Mutating a minibinder against a thioredoxin-like fold protein

The starting design is a 91-residue helical minibinder that rests its third and fourth helices against its target, a thioredoxin-like fold domain-containing protein from Pseudomonadota.

Target sequence: MMKYIRSGLFALCIWMLSGLAVANPNIVSFAKNLHADAQLARQKGVPVLIIFTSLDCGYCERVMKDYLIPMQHNPDSAKKVLIRRVEISSDKPLIGFDGKQITSQQYAALMKIKLTPTIIVFTPDGMPAGDPLVGLGPEDYYGGYLDAAIDAGLTKMRPAAH

Starting design: MRIRTLNDLFDFLKREEIREFFSEEYWRRFERVVDFQRRMFSHSPWNKNGLFVIDAETAEQLLHNLVFGYGVRLPEENYERFLRLLRRAFE

Modelled complex:
């Protein structure tokens, strides 16, 4: 009788652990804690890419669908960058890179984001690694400049030569 | 001319006096990106077909991206002249 109870409990623990371990690459996760995201980015040796979005922004959805989500599925690009979304008009709480709580709207205002989509690649210290990508460019340009922005962030992750 | 809206900004970027800051090759690239950005923003509901009010700081951020974000090359002196002309358009 006791053997059946132990087997059932063991199976339940496996299910819970498996469910908690999986990130969903089919979405661009909303930033909730950029301080924790920065710690994770340091551990992986990668920059943090933030896409700033607004309500009813079809080109925001296109950038996420056509560029960012595919990058999360491709092992070569997924290992180069941590990707997060910030909704510029949202009152949702956000812990910033400095560990202080603000709203997503307050963070976007601090970063002076008015036009969407806007992408900024950050080093884990919360500093922009390069210029923002504002809007969506022609298809023959945009993907290359997105890749270049990420690569510039990766370059800044390297220690300065002494 | 004075810039108040996103339409005003895109009209300003297409003026003949702006073209003189570029080589012919880089002018064609800049113009193509400007046209694409104008169409893209015109489809955003918040923009109200280009009637979104824009401030000078946001316009400078967009200009910097349009010039340097898409591989357009511009002598730094010409970029500084472009920025001064843009800033005056908000005064």
């Amino acid at each position: 009788m006791m053997k059946y109870i132990r087997s059932g409990l063991f199976a339940l623990c496996i299910w819970m652990l498996s469910g908690l371990a999986v990130a969903n690459p089919n979405i661009v996760s909303f930033a909730k804690n950029l301080h924790a995201d920065a710690q994770l980015a340091r551990q992986k040796g990668v920059p943090v890419l933030i896409i700033f979005t607004s309500l009813d922004c079809g080109y925001c959805e296109r950038v996420m669908k056509d560029y960012l989500i595919p990058m999360q599925h491709n092992p070569d690009s997924a290992k180069k960058v941590l990707i997060r979304r910030v909704e510029i008009s949202s009152d949702k709480p956000l812990i910033g890179f400095d560990g202080k709580q603000i709203t997503s709207q307050q963070y976007a205002a601090l970063m002076k984001i008015k036009l969407t989509p806007t992408i900024i690649v950050f080093t884990p210290d919360g500093m922009p690694a390069g210029d923002p990508l504002v809007g969506l460019g022609p298809e023959d340009y945009y993907g290359g400049y997105l890749d270049a922005a990420i690569d510039a962030g990766l370059t800044k992750m390297r220690p300065a030569a002494h | 001319m004075r810039i108040r809206t996103l339409n005003d900004l895109f009209d300003f970027l297409k003026r003949e006096e702006i073209r003189e800051f570029f080589s012919e090759e880089y002018w064609r690239r800049f113009e193509r990106v400007v046209d694409f950005q104008r169409r893209m923003f015109s489809h955003s509901p918040w923009n109200k077909n280009g009637l979104f009010v824009i401030d000078a700081e946001t316009a400078e951020q967009l200009l910097h991206n349009l010039v340097f974000g898409y591989g357009v090359r511009l002598p730094e002196e010409n970029y500084e002249r472009f920025l001064r002309l843009l800033r005056r358009a908000f005064e």

All structures and binding outcomes here are computational predictions, and none comes from an experiment.

The binder's helix 3 runs along the target's V134 to P138 loop and reaches target Y59 and Y141. Helix 4 extends from target K112, K114 and L115 past V134 to Y142 and Y145, and the loop between the two helices also touches target L115. Each variant is compared with the parent sequence, meaning the best design up to that point. All mutations are in the binder.

The E57K variant is predicted to lose affinity for the target. In the parent sequence, E57 on helix 4 lies against target K112 and forms a salt bridge with it. With lysine, the binder cannot be placed reliably on the target. Exchanging an attractive pair for neighboring positive charges is a likely cause.

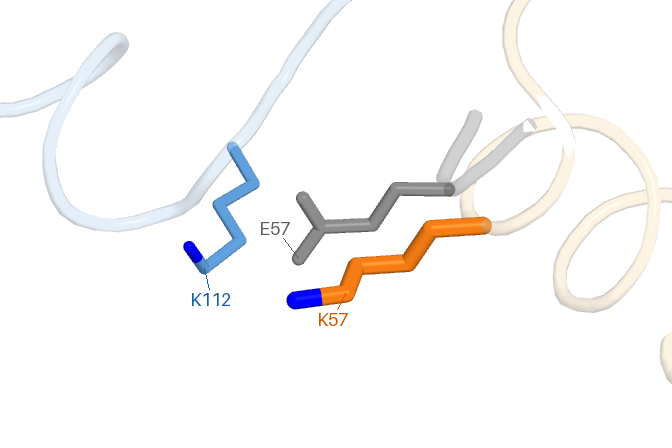
E57K beside target K112, with the old side chain in gray, the new one in orange and the target in blue. The close-ups each come from a single predicted structure, whose polar contacts are dashed; some don't hold up in repeat predictions, and the text doesn't count them.

For the F36H variant, the computed strength of binding shrinks. F36 on helix 3 covers target L136, G137 and P138, and the histidine variant has no dependable binding mode. Glycine and proline offer a shallow, largely nonpolar surface, which probably suits a phenyl ring better than a smaller, polar imidazole.

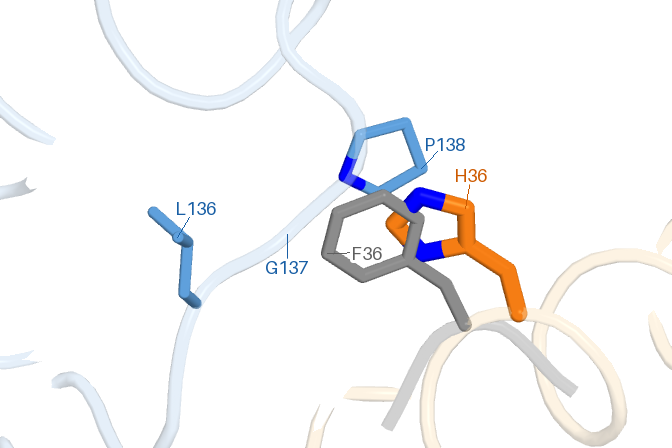
F36H with target L136, G137 and P138.

Predicted affinity after M40F stands below that of the parent sequence. M40, a turn further along helix 3, fits against target Y59, G135 and L136. Phenylalanine leaves the binder's placement uncertain. It is hydrophobic too, but a rigid ring may be unable to follow a space that flexible methionine can.

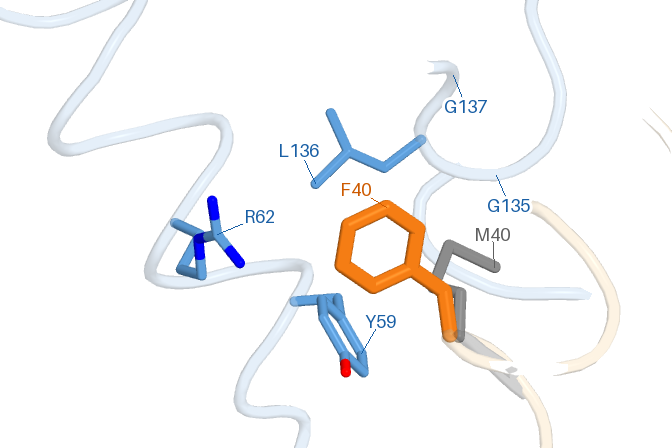
M40F among target Y59, R62, G135, L136 and G137.

The paired F36E and N65Q mutations seem to hurt predicted binding. The first puts a charge where the ring covered target L136 to P138. The second lengthens a helix 4 residue that touches target L133 and V134 and hydrogen bonds to the V134 backbone. No trustworthy complex emerges, and either mutation could be responsible.

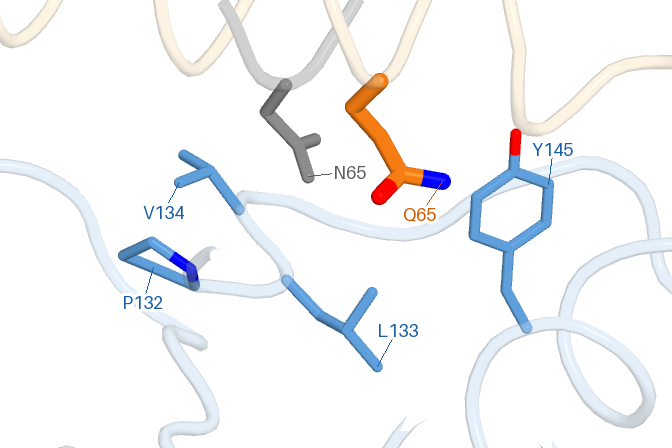
N65Q near target P132, L133, V134 and Y145.

The binder with Y70G is expected to bind the target far more avidly than the parent sequence. Y70, at the end of helix 4, looks well engaged: it contacts target G137, Y142 and Y145 and hydrogen bonds to the G137 backbone and to Y145. Glycine only grazes target Y142, and the whole binder shifts. Binder L6 now meets target L115, binder V33 meets target Y142, and binder F36 trades target L136 for R62. The salt bridge from binder R32 to target D140 goes, as does the hydrogen bond from binder Q37 to the target's V134 backbone. The bulky tyrosine may have been holding the binder out of a better position, despite its own contacts. This variant becomes the parent sequence.

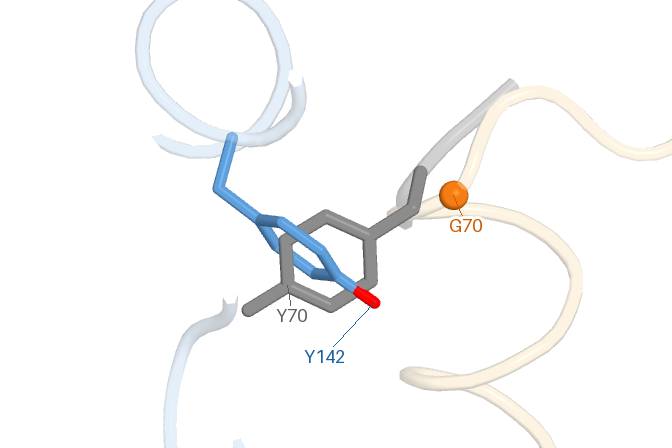
Y70G near target Y142, with the old binder laid onto the new pose.

Given F36R and S44Q, the variant is expected to fall far short of the parent sequence in binding. F36 now lies against target R62, G137 and P138, while S44, in the loop after helix 3, only skims target D56 and C57. The variant finds no convincing position. Arginine beside target R62 could be repulsive, although the effect of S44Q cannot be separated out.

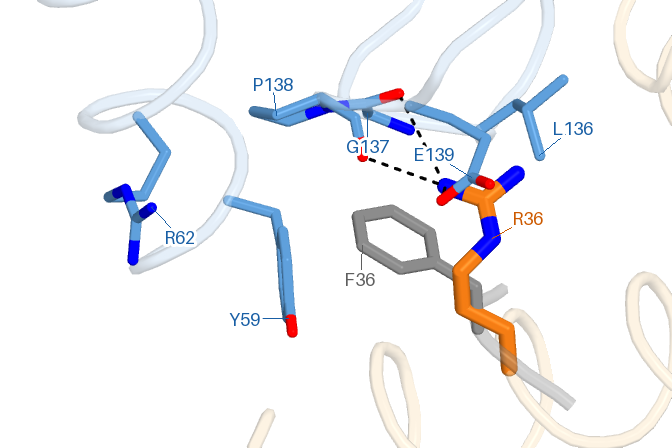
F36R amid target Y59, R62 and L136 to E139.

The variant with Q37Y and N65S is predicted to gain affinity. On helix 3, Q37 touches and hydrogen bonds to target Y59, whereas tyrosine lies on target G137 and bonds to the V134 backbone. On helix 4, N65 bonds to the target backbone at V134 and G135 and contacts Y142 and Y145. Serine bonds to the backbone at P132 and V134 and to Y145. Binder M40 also regains target G135 and L136, and binder H43 meets target Y59, while binder L6 and V33 lose contacts. A large ring and a small hydroxyl may together fit this loop more closely, but neither can be credited alone. Both pass into the parent sequence.

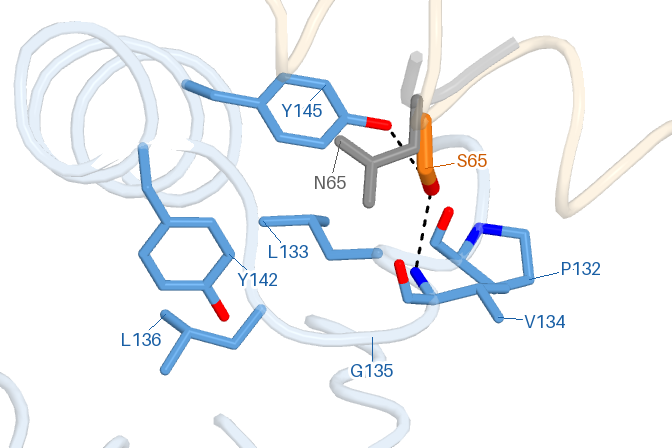
N65S with target P132 to L136, Y142 and Y145.

For the F41L variant, the modelled strength of binding declines. F41, at the end of helix 3, spans target L115 and G135. Leucine loses G135 and hardly reaches L115, which suggests that this position needs size as well as hydrophobicity.

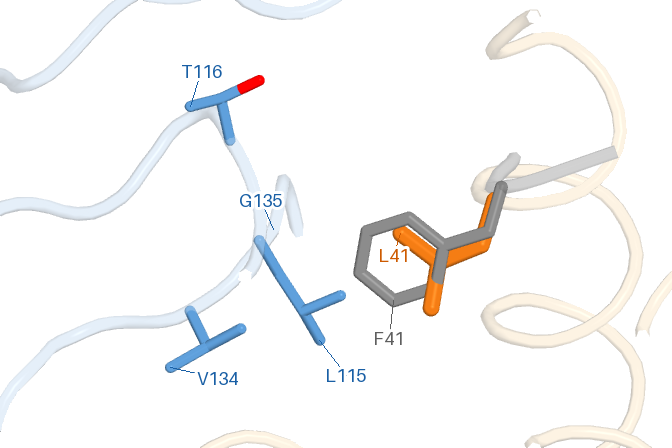
F41L with target L115, T116, V134 and G135.

Computed affinity after R29M stands about level with that of the parent sequence. R29 on helix 3 leans on target Y141 and hydrogen bonds to it, while methionine makes only glancing contact. That interaction apparently contributes little, and the parent sequence keeps R29.

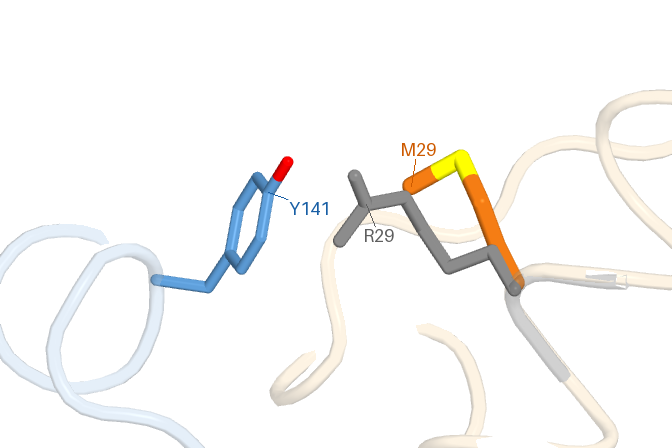
R29M beside target Y141.

Together, W46Q and G71H seem to do little to predicted binding. In the loop after helix 3, W46 contacts target L115 and hydrogen bonds to T116, and glutamine keeps only the hydrogen bond. Just past helix 4, histidine rests on target Y141, which G71 scarcely reached. Elsewhere, a salt bridge forms between binder D55 and target K114, while binder H64 loses its bond to target Y145, among other exchanges. Gains and losses may cancel, and neither mutation is kept.

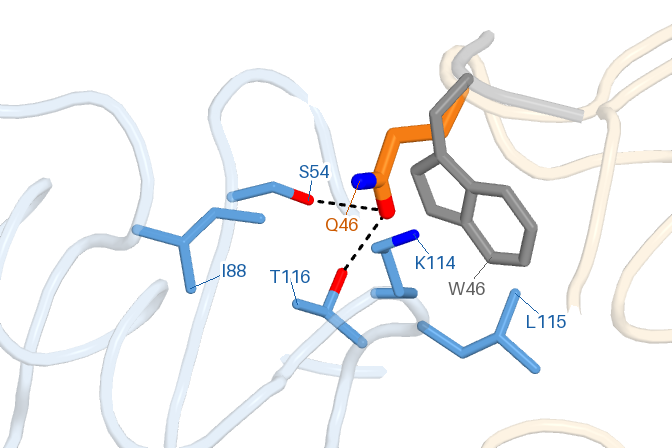
W46Q near target S54, I88, K114, L115 and T116.

The binder with F41K is expected to bind far less avidly than the parent sequence. The ring's contacts with target L115 and G135 vanish, and lysine makes no lasting contact in their place. Binder Y37 gains a bond to the target's G137 backbone, and binder H43 leaves target Y59. Taken with F41L, this suggests that a smaller hydrophobic side chain is costly here and a charged one much more so.

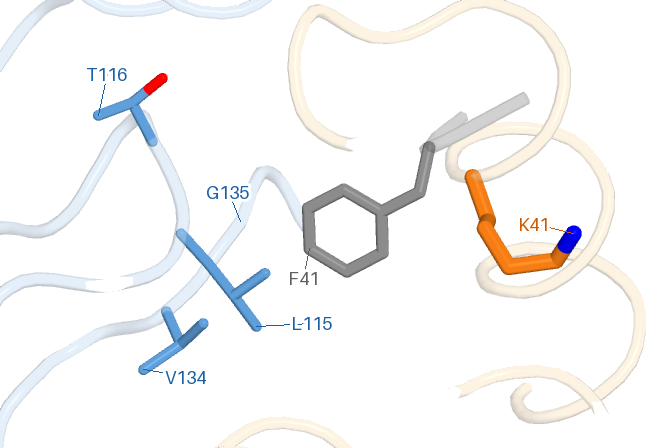
F41K with target L115, T116, V134 and G135.

Given G69K, the variant is expected to fall short of the parent sequence in binding. G69 on helix 4 sits just within reach of target G137, P138, Y141, Y142 and Y145. Lysine instead presses on target L133 and Y145. The binder gains contacts at P45, D55 and E57 but loses others, including Q61 with target P132 and the H64 bond to target Y145. A long side chain may disturb the close approach that glycine allows.

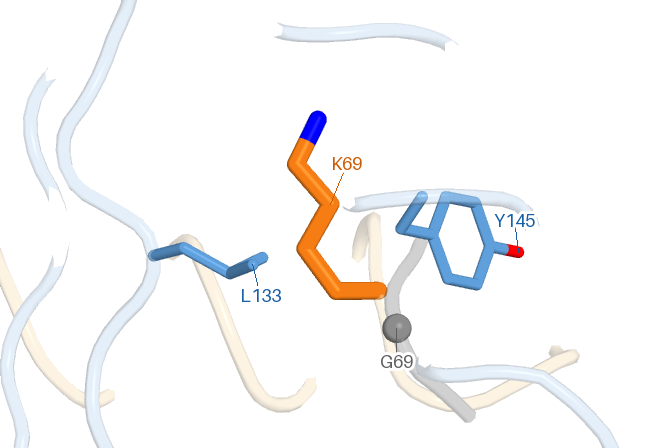
G69K against target L133 and Y145.

The R29K variant is predicted to roughly keep the affinity of the parent sequence. Lysine retains the hydrogen bond to target Y141 without arginine's packing against it. As with methionine, the position appears tolerant, and R29 stays.

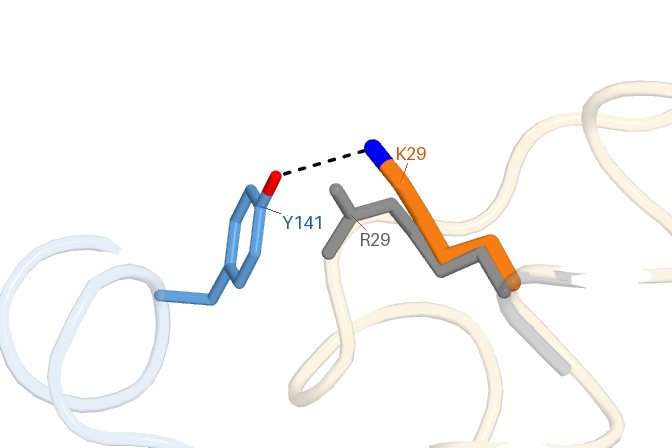
R29K beside target Y141.

For the M40L variant, the predicted strength of binding drops. Leucine still touches target Y59 and L136 but misses G135. Its shorter, branched side chain probably fills the space less well than methionine does.

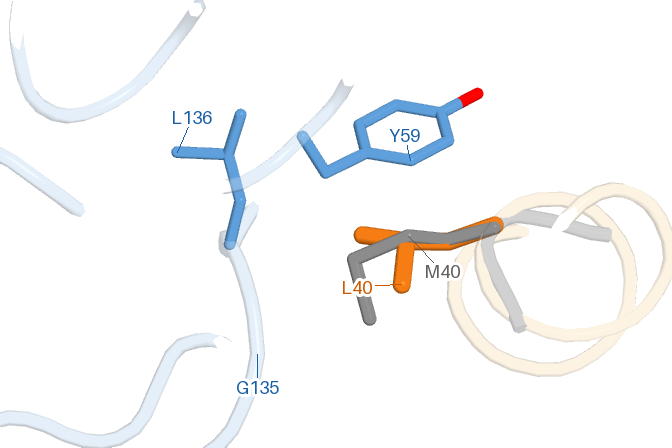
M40L with target Y59, G135 and L136.

Modelled affinity after M40D stands far below that of the parent sequence. Aspartate touches and hydrogen bonds to target Y59, and binder H43 also bonds to that tyrosine, but position 40 loses target G135 and L136. The new bonds apparently cannot repay the lost nonpolar contact and the likely cost of partly burying a charge.

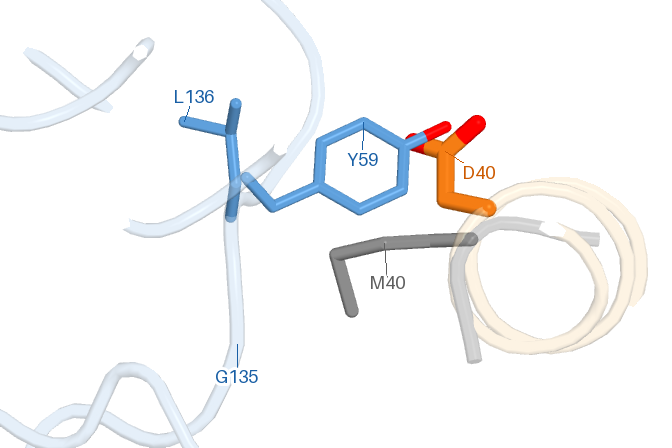
M40D with target Y59, G135 and L136.

The S65V mutation seems to hurt predicted binding badly. Valine contacts target L133, V134 and Y145, but it has no hydroxyl, and serine's hydrogen bonds to Y145 and the P132 and V134 backbone disappear. Binder Y37 picks up a bond to the target's G137 backbone. The result suggests that position 65 must satisfy the target's polar groups, and valine's extra bulk may add to the penalty.

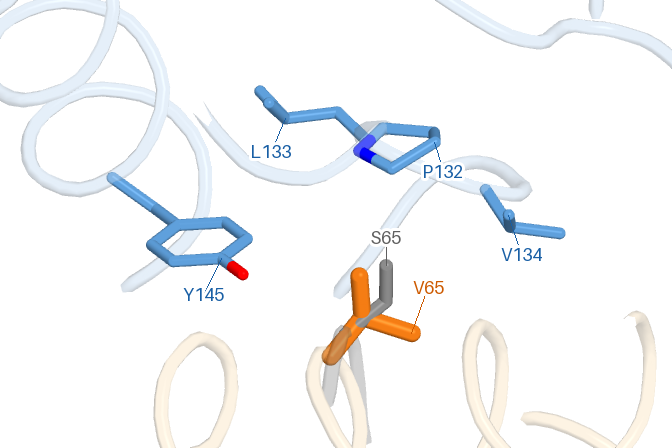
S65V with target P132, L133, V134 and Y145.

The binder with L62S is expected to bind far less avidly than the parent sequence. L62 on helix 4 sits against target V134, and with serine no credible binding mode remains. A small polar residue probably leaves that valine poorly covered, and it might also loosen the binder's own core.

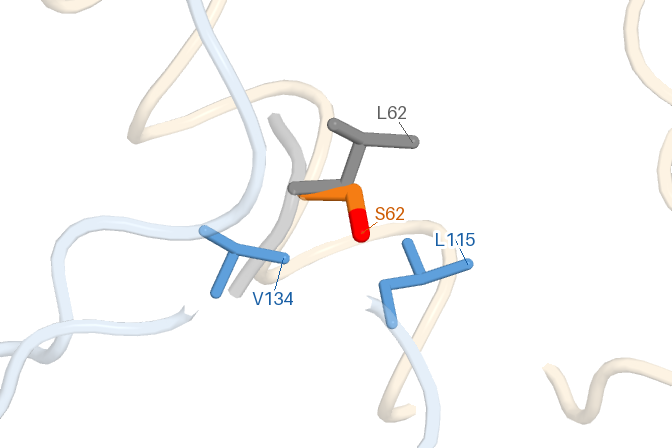
L62S near target L115 and V134.

Given W46R, the variant is expected to surpass the parent sequence in binding. Arginine gives up tryptophan's contacts with target L115 and T116 and instead lies against target S54 and hydrogen bonds to it. Binder L6 returns to target L115 and binder F41 gains target V134, while binder H43 leaves target Y59. A long polar side chain may suit this edge of the site while letting the hydrophobic residues settle more closely. The mutation is kept.

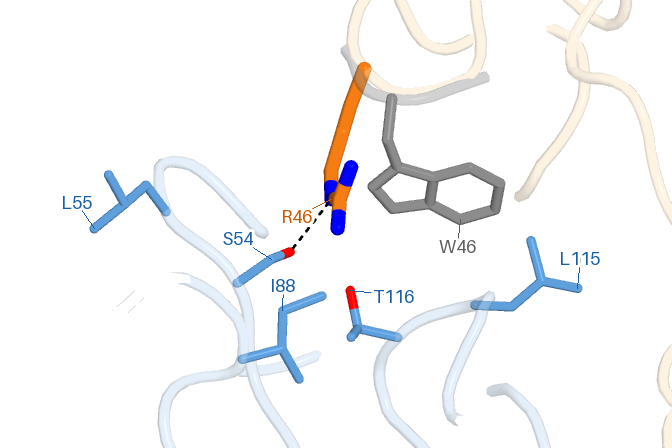
W46R with target S54, L55, I88, L115 and T116.

This variant is the best design overall and carries Q37Y, W46R, N65S and Y70G. It has a confidently modelled interface and is predicted to bind far better than the starting design.

Final design: MRIRTLNDLFDFLKREEIREFFSEEYWRRFERVVDFYRRMFSHSPRNKNGLFVIDAETAEQLLHSLVFGGGVRLPEENYERFLRLLRRAFE

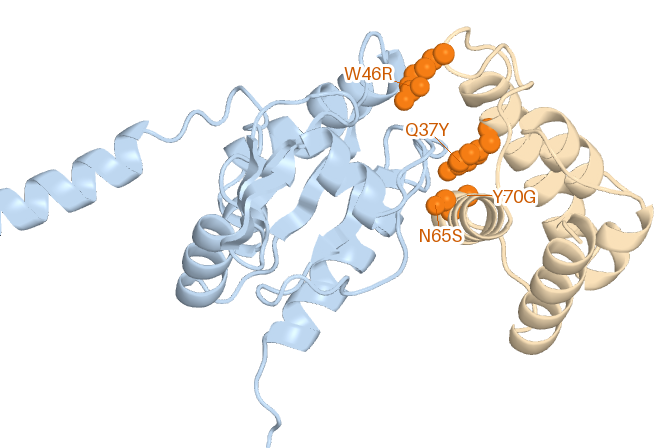
The final complex, with the target in pale blue, the binder in pale orange and the side chains that differ from the start as orange spheres.

On this target, the predictions favor hydrophobic cover over L115 and the V134 to P138 loop. In the binder, that means phenylalanine at 36 over target G137 and P138, methionine at 40 against target Y59, G135 and L136, phenylalanine at 41 across target L115, V134 and G135, and leucine at 62 on target V134. Shape appears to matter, since even hydrophobic substitutes at 40 and 41 are disfavored.

Among the binder's polar residues, the predictions favor serine at 65 bonding to target Y145 and the loop backbone, glutamate at 57 facing target K112, and arginine at 46 reaching target S54. Tyrosine at 37, over target G137, is supported only in combination with N65S. Glycine is preferred at 69 and 70, where helix 4 nears the target's tyrosines, and position 29 tolerates both methionine and lysine. The predictions argue against polar or charged residues in the hydrophobic positions, lysine opposite target K112, valine in place of the serine at 65, and bulk at the end of helix 4.